# Nanobody variants against a Geotrichum candidum glutaredoxin domain-containing protein

Target sequence: MANQQLRAKIEATIKEFPVVVYSKSYCPYCQRTKALLRSLDVEGLKVFELDTLGDEGKQIQDELYEITGQRTVPNIFIGGKHIGGNSDLQQLESSGKLKDLLKEAGAL

Starting nanobody: QVQLVESGGGLVQAGGSLRLSCAASGSTLSDYDSGWYRQAPGKQRELVAAIGVRGGIDYADSVKGRFTLSRDNAKNTVYLQMNSLKPEDTAVYYCNVHAYEDYWGQGTQVTVSS

Modelled complex:
Amino acid sequence: MANQQLRAKIEATIKEFPVVVYSKSYCPYCQRTKALLRSLDVEGLKVFELDTLGDEGKQIQDELYEITGQRTVPNIFIGGKHIGGNSDLQQLESSGKLKDLLKEAGAL
Amino acid sequence: QVQLVESGGGLVQAGGSLRLSCAASGSTLSDYDSGWYRQAPGKQRELVAAIGVRGGIDYADSVKGRFTLSRDNAKNTVYLQMNSLKPEDTAVYYCNVHAYEDYWGQGTQVTVSS
């Protein structure tokens, strides 16, 4: 019951915003992700700092694991698609694919 | 309990090669970002290379083209192939698994002599 409601909220968020990053404010991997996305001036970036949300932040992280198979932050979605973590995002940029994906999502 | 066992460090002359290994137990590496950081004396620990849950690899600019990160999921092991080594690569290399908490190996010394 609680997991179903939380899953619905997460899925709605991922659909609503072109770029969603589930993050923790102290995490160096999350900082690398946010720095890259900010350097590209993306529109519709929604960041959730899970470490500031108490128990709900932990529940979100657990539910993201159930949805995606990824337990960790950053947990990144672009255009409703699960991108993965920082290393996955960085490879999209270095391979020249990130900007196209952002344009398809309406974030550029 | 996550345990990370590093091996493969040592002394090598400039231009040489080393291969670092990190075998994990207590967690499945493919569920997490994992890889290698390094720390030279008097410097902050810095990323060398990490592989993500979807297989993307983030290399530090200073090692691109010289180092190759790979992961063997069947052996639950991540490898760093280091070619064309330079004295500037001298550091303690740490295996990292980025989970809810970061897990670190004890470190393996890499020393590159000129």

The binder's CDR2 lay along target I83 to Q91, CDR1 reached target R71 and T72, and binder D33, Y37, N96 and H98 gathered around target Y29. Residues belong to the binder unless marked as the target's, and numbering is sequential along each chain.

All structures and binding outcomes were computed, not measured. Each variant was built on the incumbent, the best design so far.

## CDR2 and the residues around target Y29

R54->G + D58->Y + H98->Q changed three contact residues. R54 had rested on target I83, G84 and D88, D58 had formed a salt bridge with target R32, and H98 had touched target Y29 and hydrogen-bonded to the target V73 backbone. The target was predicted to be engaged far worse than by the incumbent. No reliable pose emerged to separate the three effects.

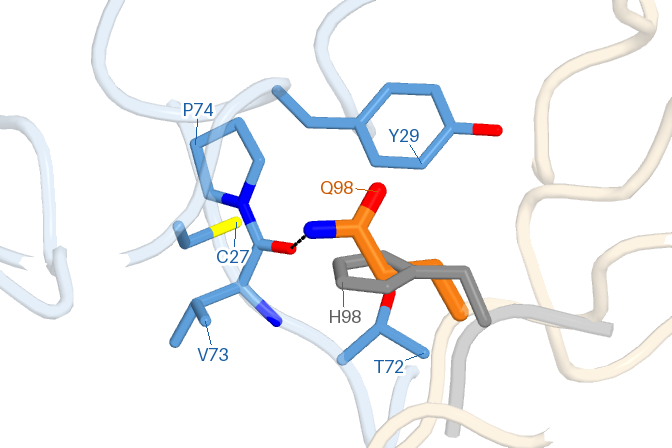
H98->Q near target Y29 and V73, with the old side chain gray, the new one orange and target residues blue. The close-ups each come from a single predicted structure, whose polar contacts are dashed; the text follows the consensus of the predictions, so the two can differ.

G55->Y + A99->N replaced a glycine whose backbone bonded to target D88 and an alanine that grazed target T72. Predicted affinity fell steeply, and the binder's placement became uncertain. Tyrosine may have crowded the CDR2 turn.

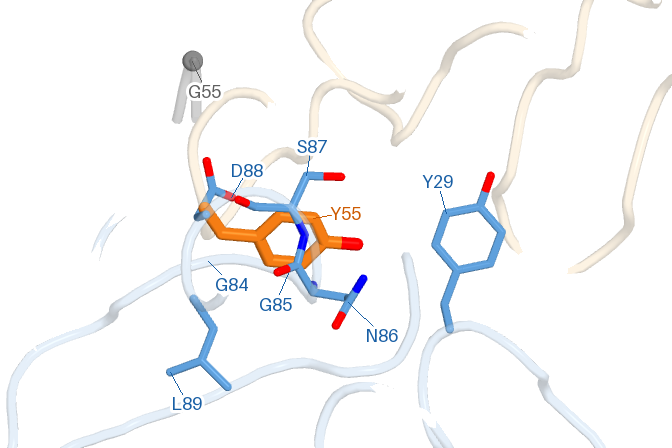
G55->Y laid onto the incumbent's pose, near target G84 to L89.

In D33->E + Y100->S, D33 had touched target Y29 and bonded to target S87, close to the like charge of target D88. Y100 had contacted target Q61 and D62. Modelled binding improved, and this variant became the incumbent. E33 added hydrogen bonds to the backbone of target N86 and S87, while S100 made no lasting contact. The longer acid probably reached the start of the target helix better, where backbone amides welcome negative charge, though neither change was tested alone.

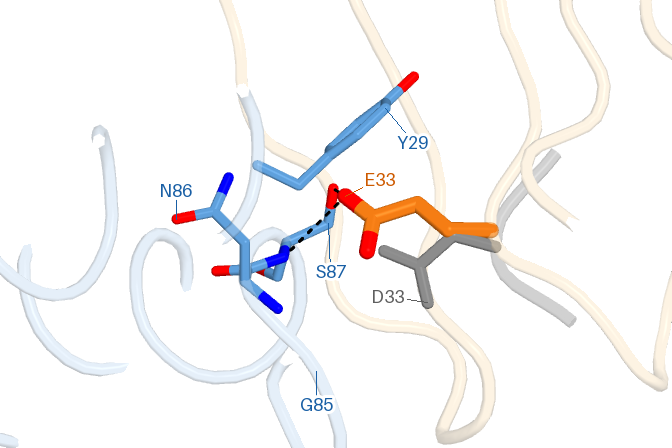
D33->E beside target Y29, N86 and S87.

E33->D + D58->Y + H98->Q shortened that acid again and replaced the partners of target R32 and V73. This binder was predicted to grip far worse. It had no dependable pose, plausibly because several polar anchors were disturbed together.

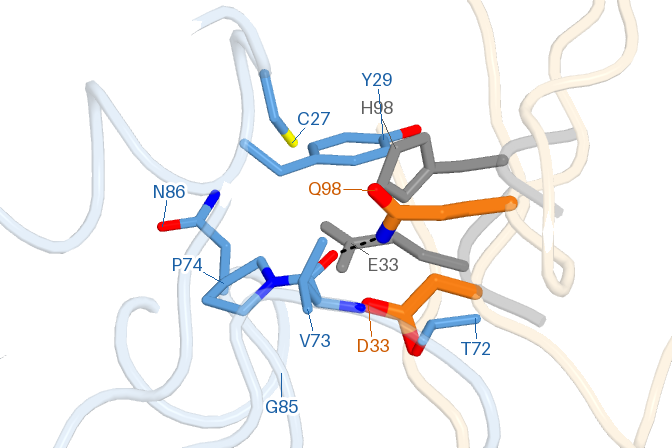
E33->D and H98->Q near target Y29, V73 and N86.

## The loops facing target H82 to Q91

G52->E + R54->Y + I57->L altered the arginine lying on target I83 and G84, plus two residues that skimmed target S87. Predicted engagement was far poorer, with no trustworthy pose. Glutamate may have brought unwelcome bulk and charge near target D88.

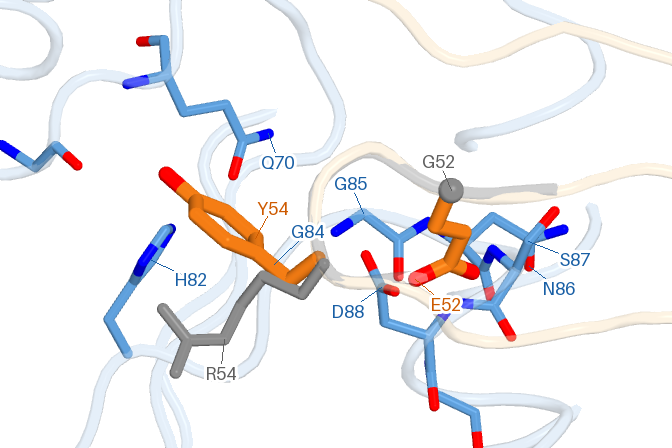
R54->Y and G52->E laid onto the incumbent's pose, near target H82, S87 and D88.

Y32->T + E33->S + R54->H changed the residues contacting target R71 and T72, target N86 and S87, and target I83 and G84, respectively. A large loss in affinity was predicted. The geometry was unresolved, but serine was probably too short to replace the bonds of E33.

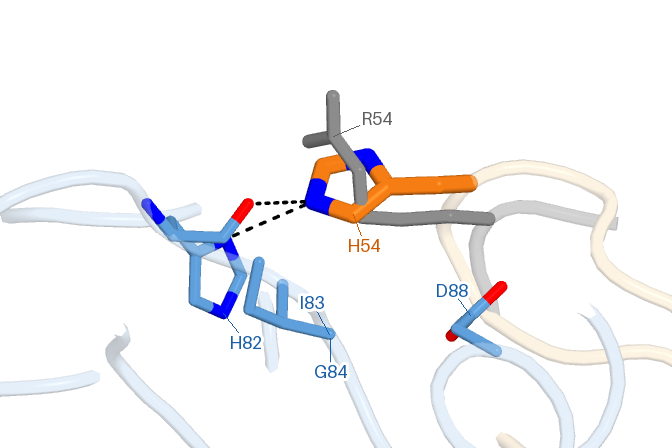
R54->H beside target H82, I83, G84 and D88.

I51->F + R54->Y put rings in place of an isoleucine that brushed target S87 and the arginine on target I83 and G84. Computed binding was essentially unchanged, so the incumbent stayed. F51 remained peripheral, and Y54 added packing and a hydrogen bond with target H82. Losses elsewhere, including the bond from Y37 to target Y29, may have offset this.

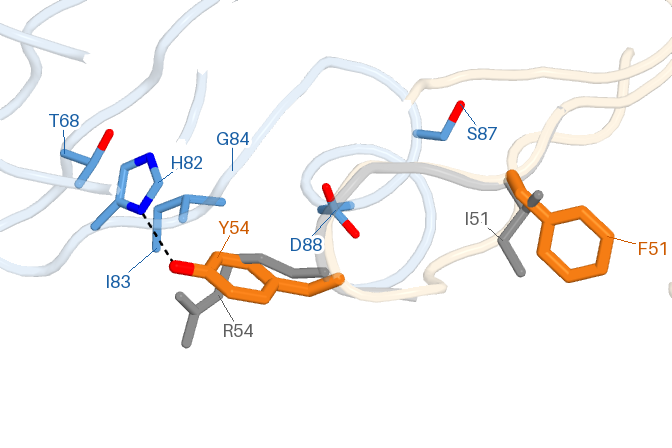
R54->Y and I51->F near target H82, S87 and D88.

G56->H gave a side chain to a position whose backbone had bonded to target D88. The modelled grip was far worse. No reliable pose was available to explain it, though this version of the loop may have needed glycine's flexibility.

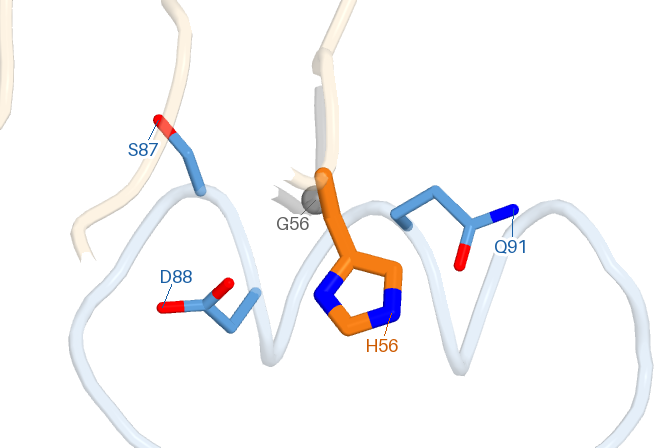
G56->H beside target S87, D88 and Q91.

## Polar contacts and the target strand

D31->S + E33->D + H98->Q changed an aspartate with no stable contact and the residues bonded to the backbone of target N86, S87 and V73. The target was predicted to be engaged less well. S31 gained bonds to target G69 and R71, but D33 lost target N86 and Q98 lost target V73. Those losses, with renewed repulsion from target D88, likely outweighed the gain.

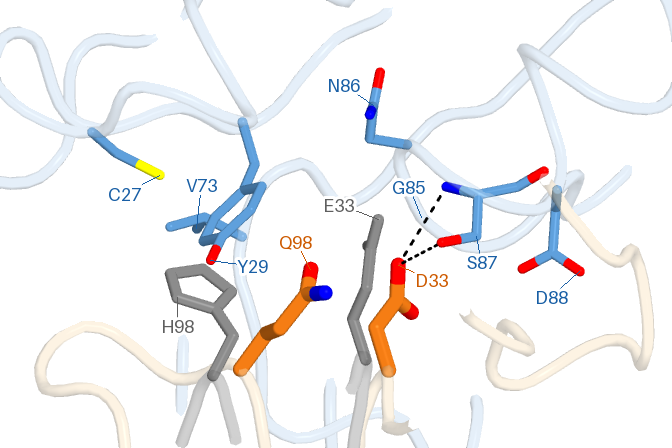
E33->D and H98->Q among target Y29, V73, N86 and D88.

D58->T removed the carboxylate that had paired with target R32 and hydrogen-bonded to target N86. Predicted affinity dropped sharply. T58 still lay against target S87 and Q90 but made neither polar contact, and a new bond from Y37 to target R32 did not compensate. This single change suggested that the acid mattered, consistent with both D58->Y variants.

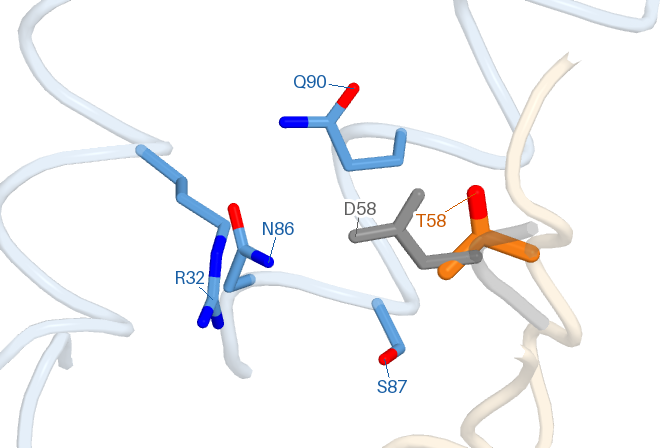
D58->T near target R32, N86, S87 and Q90.

R54->Y alone replaced the arginine resting on target I83, G84 and D88. Modelled binding stayed about level, and the change was not kept. Tyrosine preserved those contacts and added target H82, while V53 slipped off target Q70 and G84, perhaps an even trade. The earlier steep loss with G52->E + R54->Y + I57->L was therefore unlikely to stem from tyrosine alone.

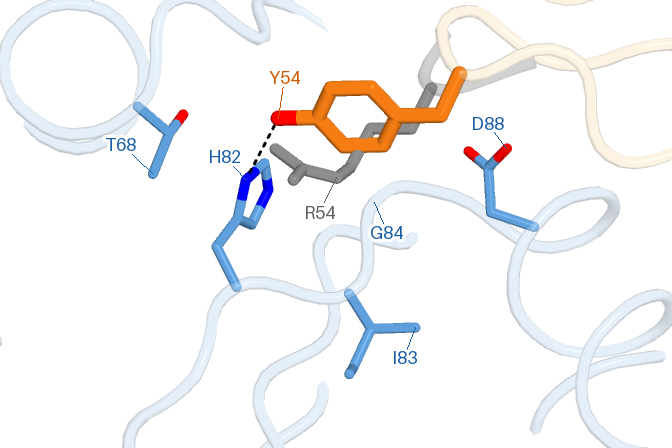
R54->Y against target H82, I83, G84 and D88.

L29->I + E33->D + H98->Q changed a leucine without steady contacts, along with the partners of the target N86 and V73 backbones. This binder was expected to grip less well. I29 stayed out of the interface, and both backbone bonds vanished again, which pointed to the shared pair of changes without separating them.

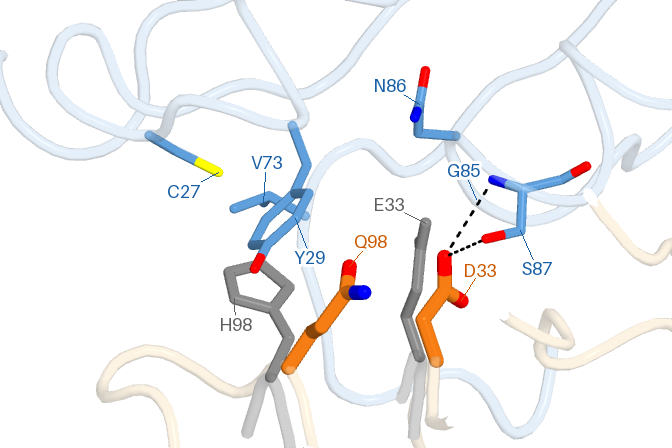
E33->D and H98->Q near target Y29, V73, N86 and S87.

## The CDR2 turn around target D88

R54->S + G55->S changed two residues whose backbones bonded to target D88, with R54 also covering target I83 and G84. Predicted engagement was worse than the incumbent's. Both bonds survived, but S54 no longer reached the target strand, suggesting that a larger side chain was useful there.

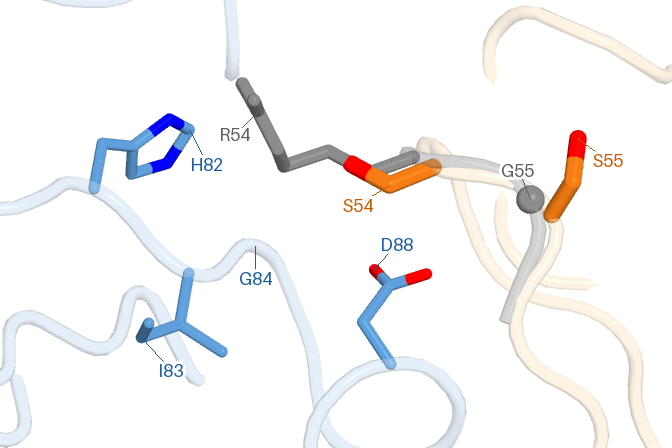
R54->S and G55->S beside target I83, G84 and D88.

In G56->P + Y59->K + D102->L, G56 had bonded to target D88, Y59 had lacked a steady partner, and D102 had grazed target Y29. A loss in affinity was predicted. P56 touched target S87 and Q91, K59 brushed target R32, and L102 met target Y26 and P28. Proline has no backbone NH, and losing the bond to target D88 may have cost more than the new packing returned.

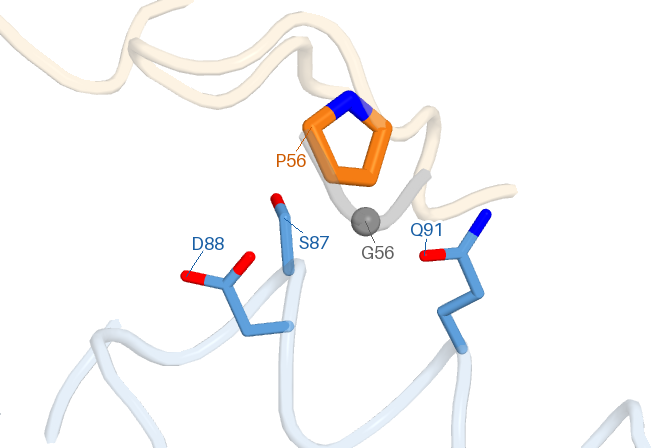
G56->P near target S87, D88 and Q91.

G52->M + V53->I + G55->H enlarged two glycines beside target D88 and a valine lying on target Q70 and G84. Computed binding was greatly weakened, and no credible pose remained. Crowding at 52 or 55 seemed likely, given the earlier variants with bulky residues there.

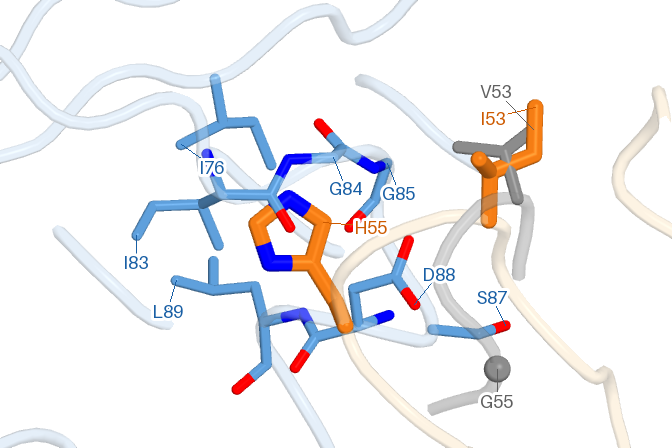
V53->I and G55->H laid onto the incumbent's pose, near target I83, G84 and D88.

In Y32->V + V53->W + R54->Y, Y32 had touched target R71 and T72, V53 target Q70 and G84, and R54 target I83, G84 and D88. The predicted grip was better, and this variant became the incumbent. V32 kept only target T72, W53 covered target G69 and Q70, and Y54 bonded to target H82. Since R54->Y alone had been neutral, the gain probably involved the broad tryptophan ring, the smaller residue at 32, or the combination.

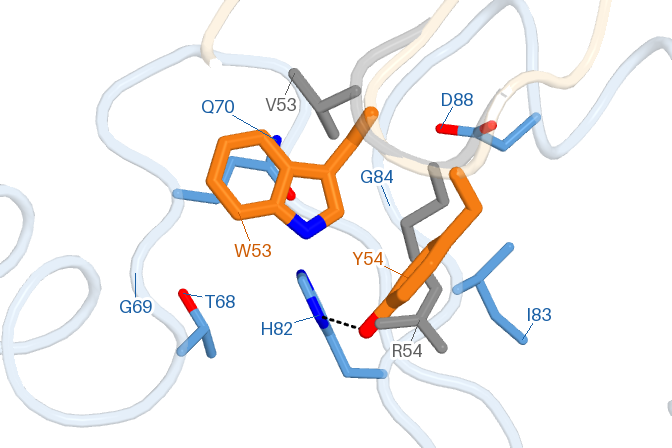
R54->Y and V53->W near target G69, Q70, H82 and G84.

G52->L replaced a glycine in slight contact with target S87 and D88. The target was predicted to be engaged far worse, with no settled pose. Every larger residue tried at 52 had accompanied a large loss, suggesting too little room for such side chains.

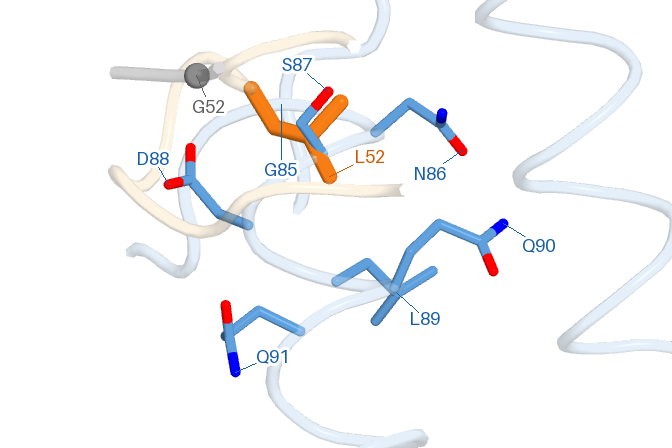
G52->L laid onto the incumbent's pose, near target S87 and D88.

G56->H again replaced the glycine whose backbone bonded to target D88. A gain in affinity was predicted, and the change was kept. H56 hydrogen-bonded to target D88 and lay against target D88 and Q91, while W53 gained contact with target G84. The same change had fared far worse before Y32->V + V53->W + R54->Y, so those changes may have seated the loop in a way that accommodated histidine. The contacts did not establish how.

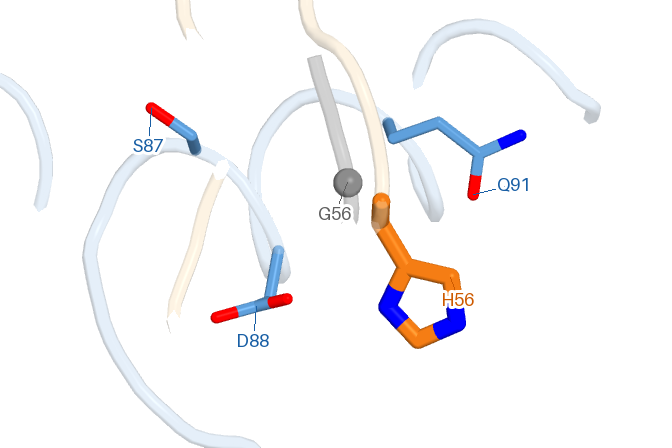
G56->H beside target S87, D88 and Q91.

## The whole interface

The best design carried Y32->V + D33->E + V53->W + R54->Y + G56->H + Y100->S. It was predicted to bind far better than the starting nanobody, with a confidently modelled interface.

Final nanobody: QVQLVESGGGLVQAGGSLRLSCAASGSTLSDVESGWYRQAPGKQRELVAAIGWYGHIDYADSVKGRFTLSRDNAKNTVYLQMNSLKPEDTAVYYCNVHASEDYWGQGTQVTVSS

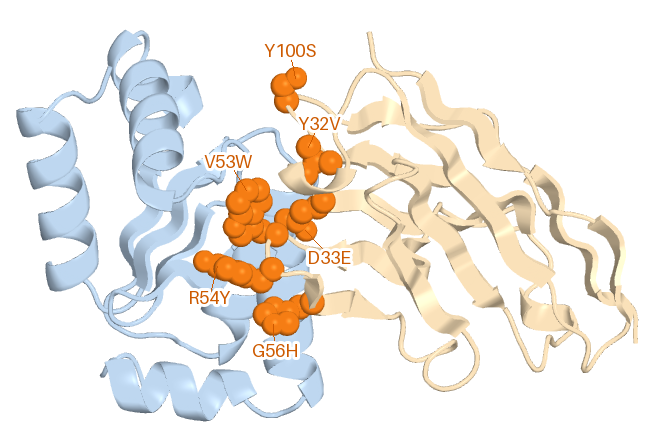
The final complex, with the target pale blue, the binder pale orange and side chains that differ from the start as orange spheres.

The predictions favored glutamate at 33, long enough to reach the backbone of target N86 and S87, with Y37, N96 and H98 around target Y29 and H98 also bonded to target V73. They preferred aspartate at 58, although its salt bridge to target R32 was not evident in the final model, where it lay against target S87 and Q90. Aromatic residues at 53 and 54 suited target G69, Q70 and H82 to G84, while histidine at 56 helped only once V32, W53 and Y54 were present.

The predictions also favored keeping glycine at 52 and, less certainly, at 55. Changes to avoid were bulk at those two positions, removal of the acid at 58 and, on evidence from combined changes only, small residues at 54 or E33->D together with H98->Q.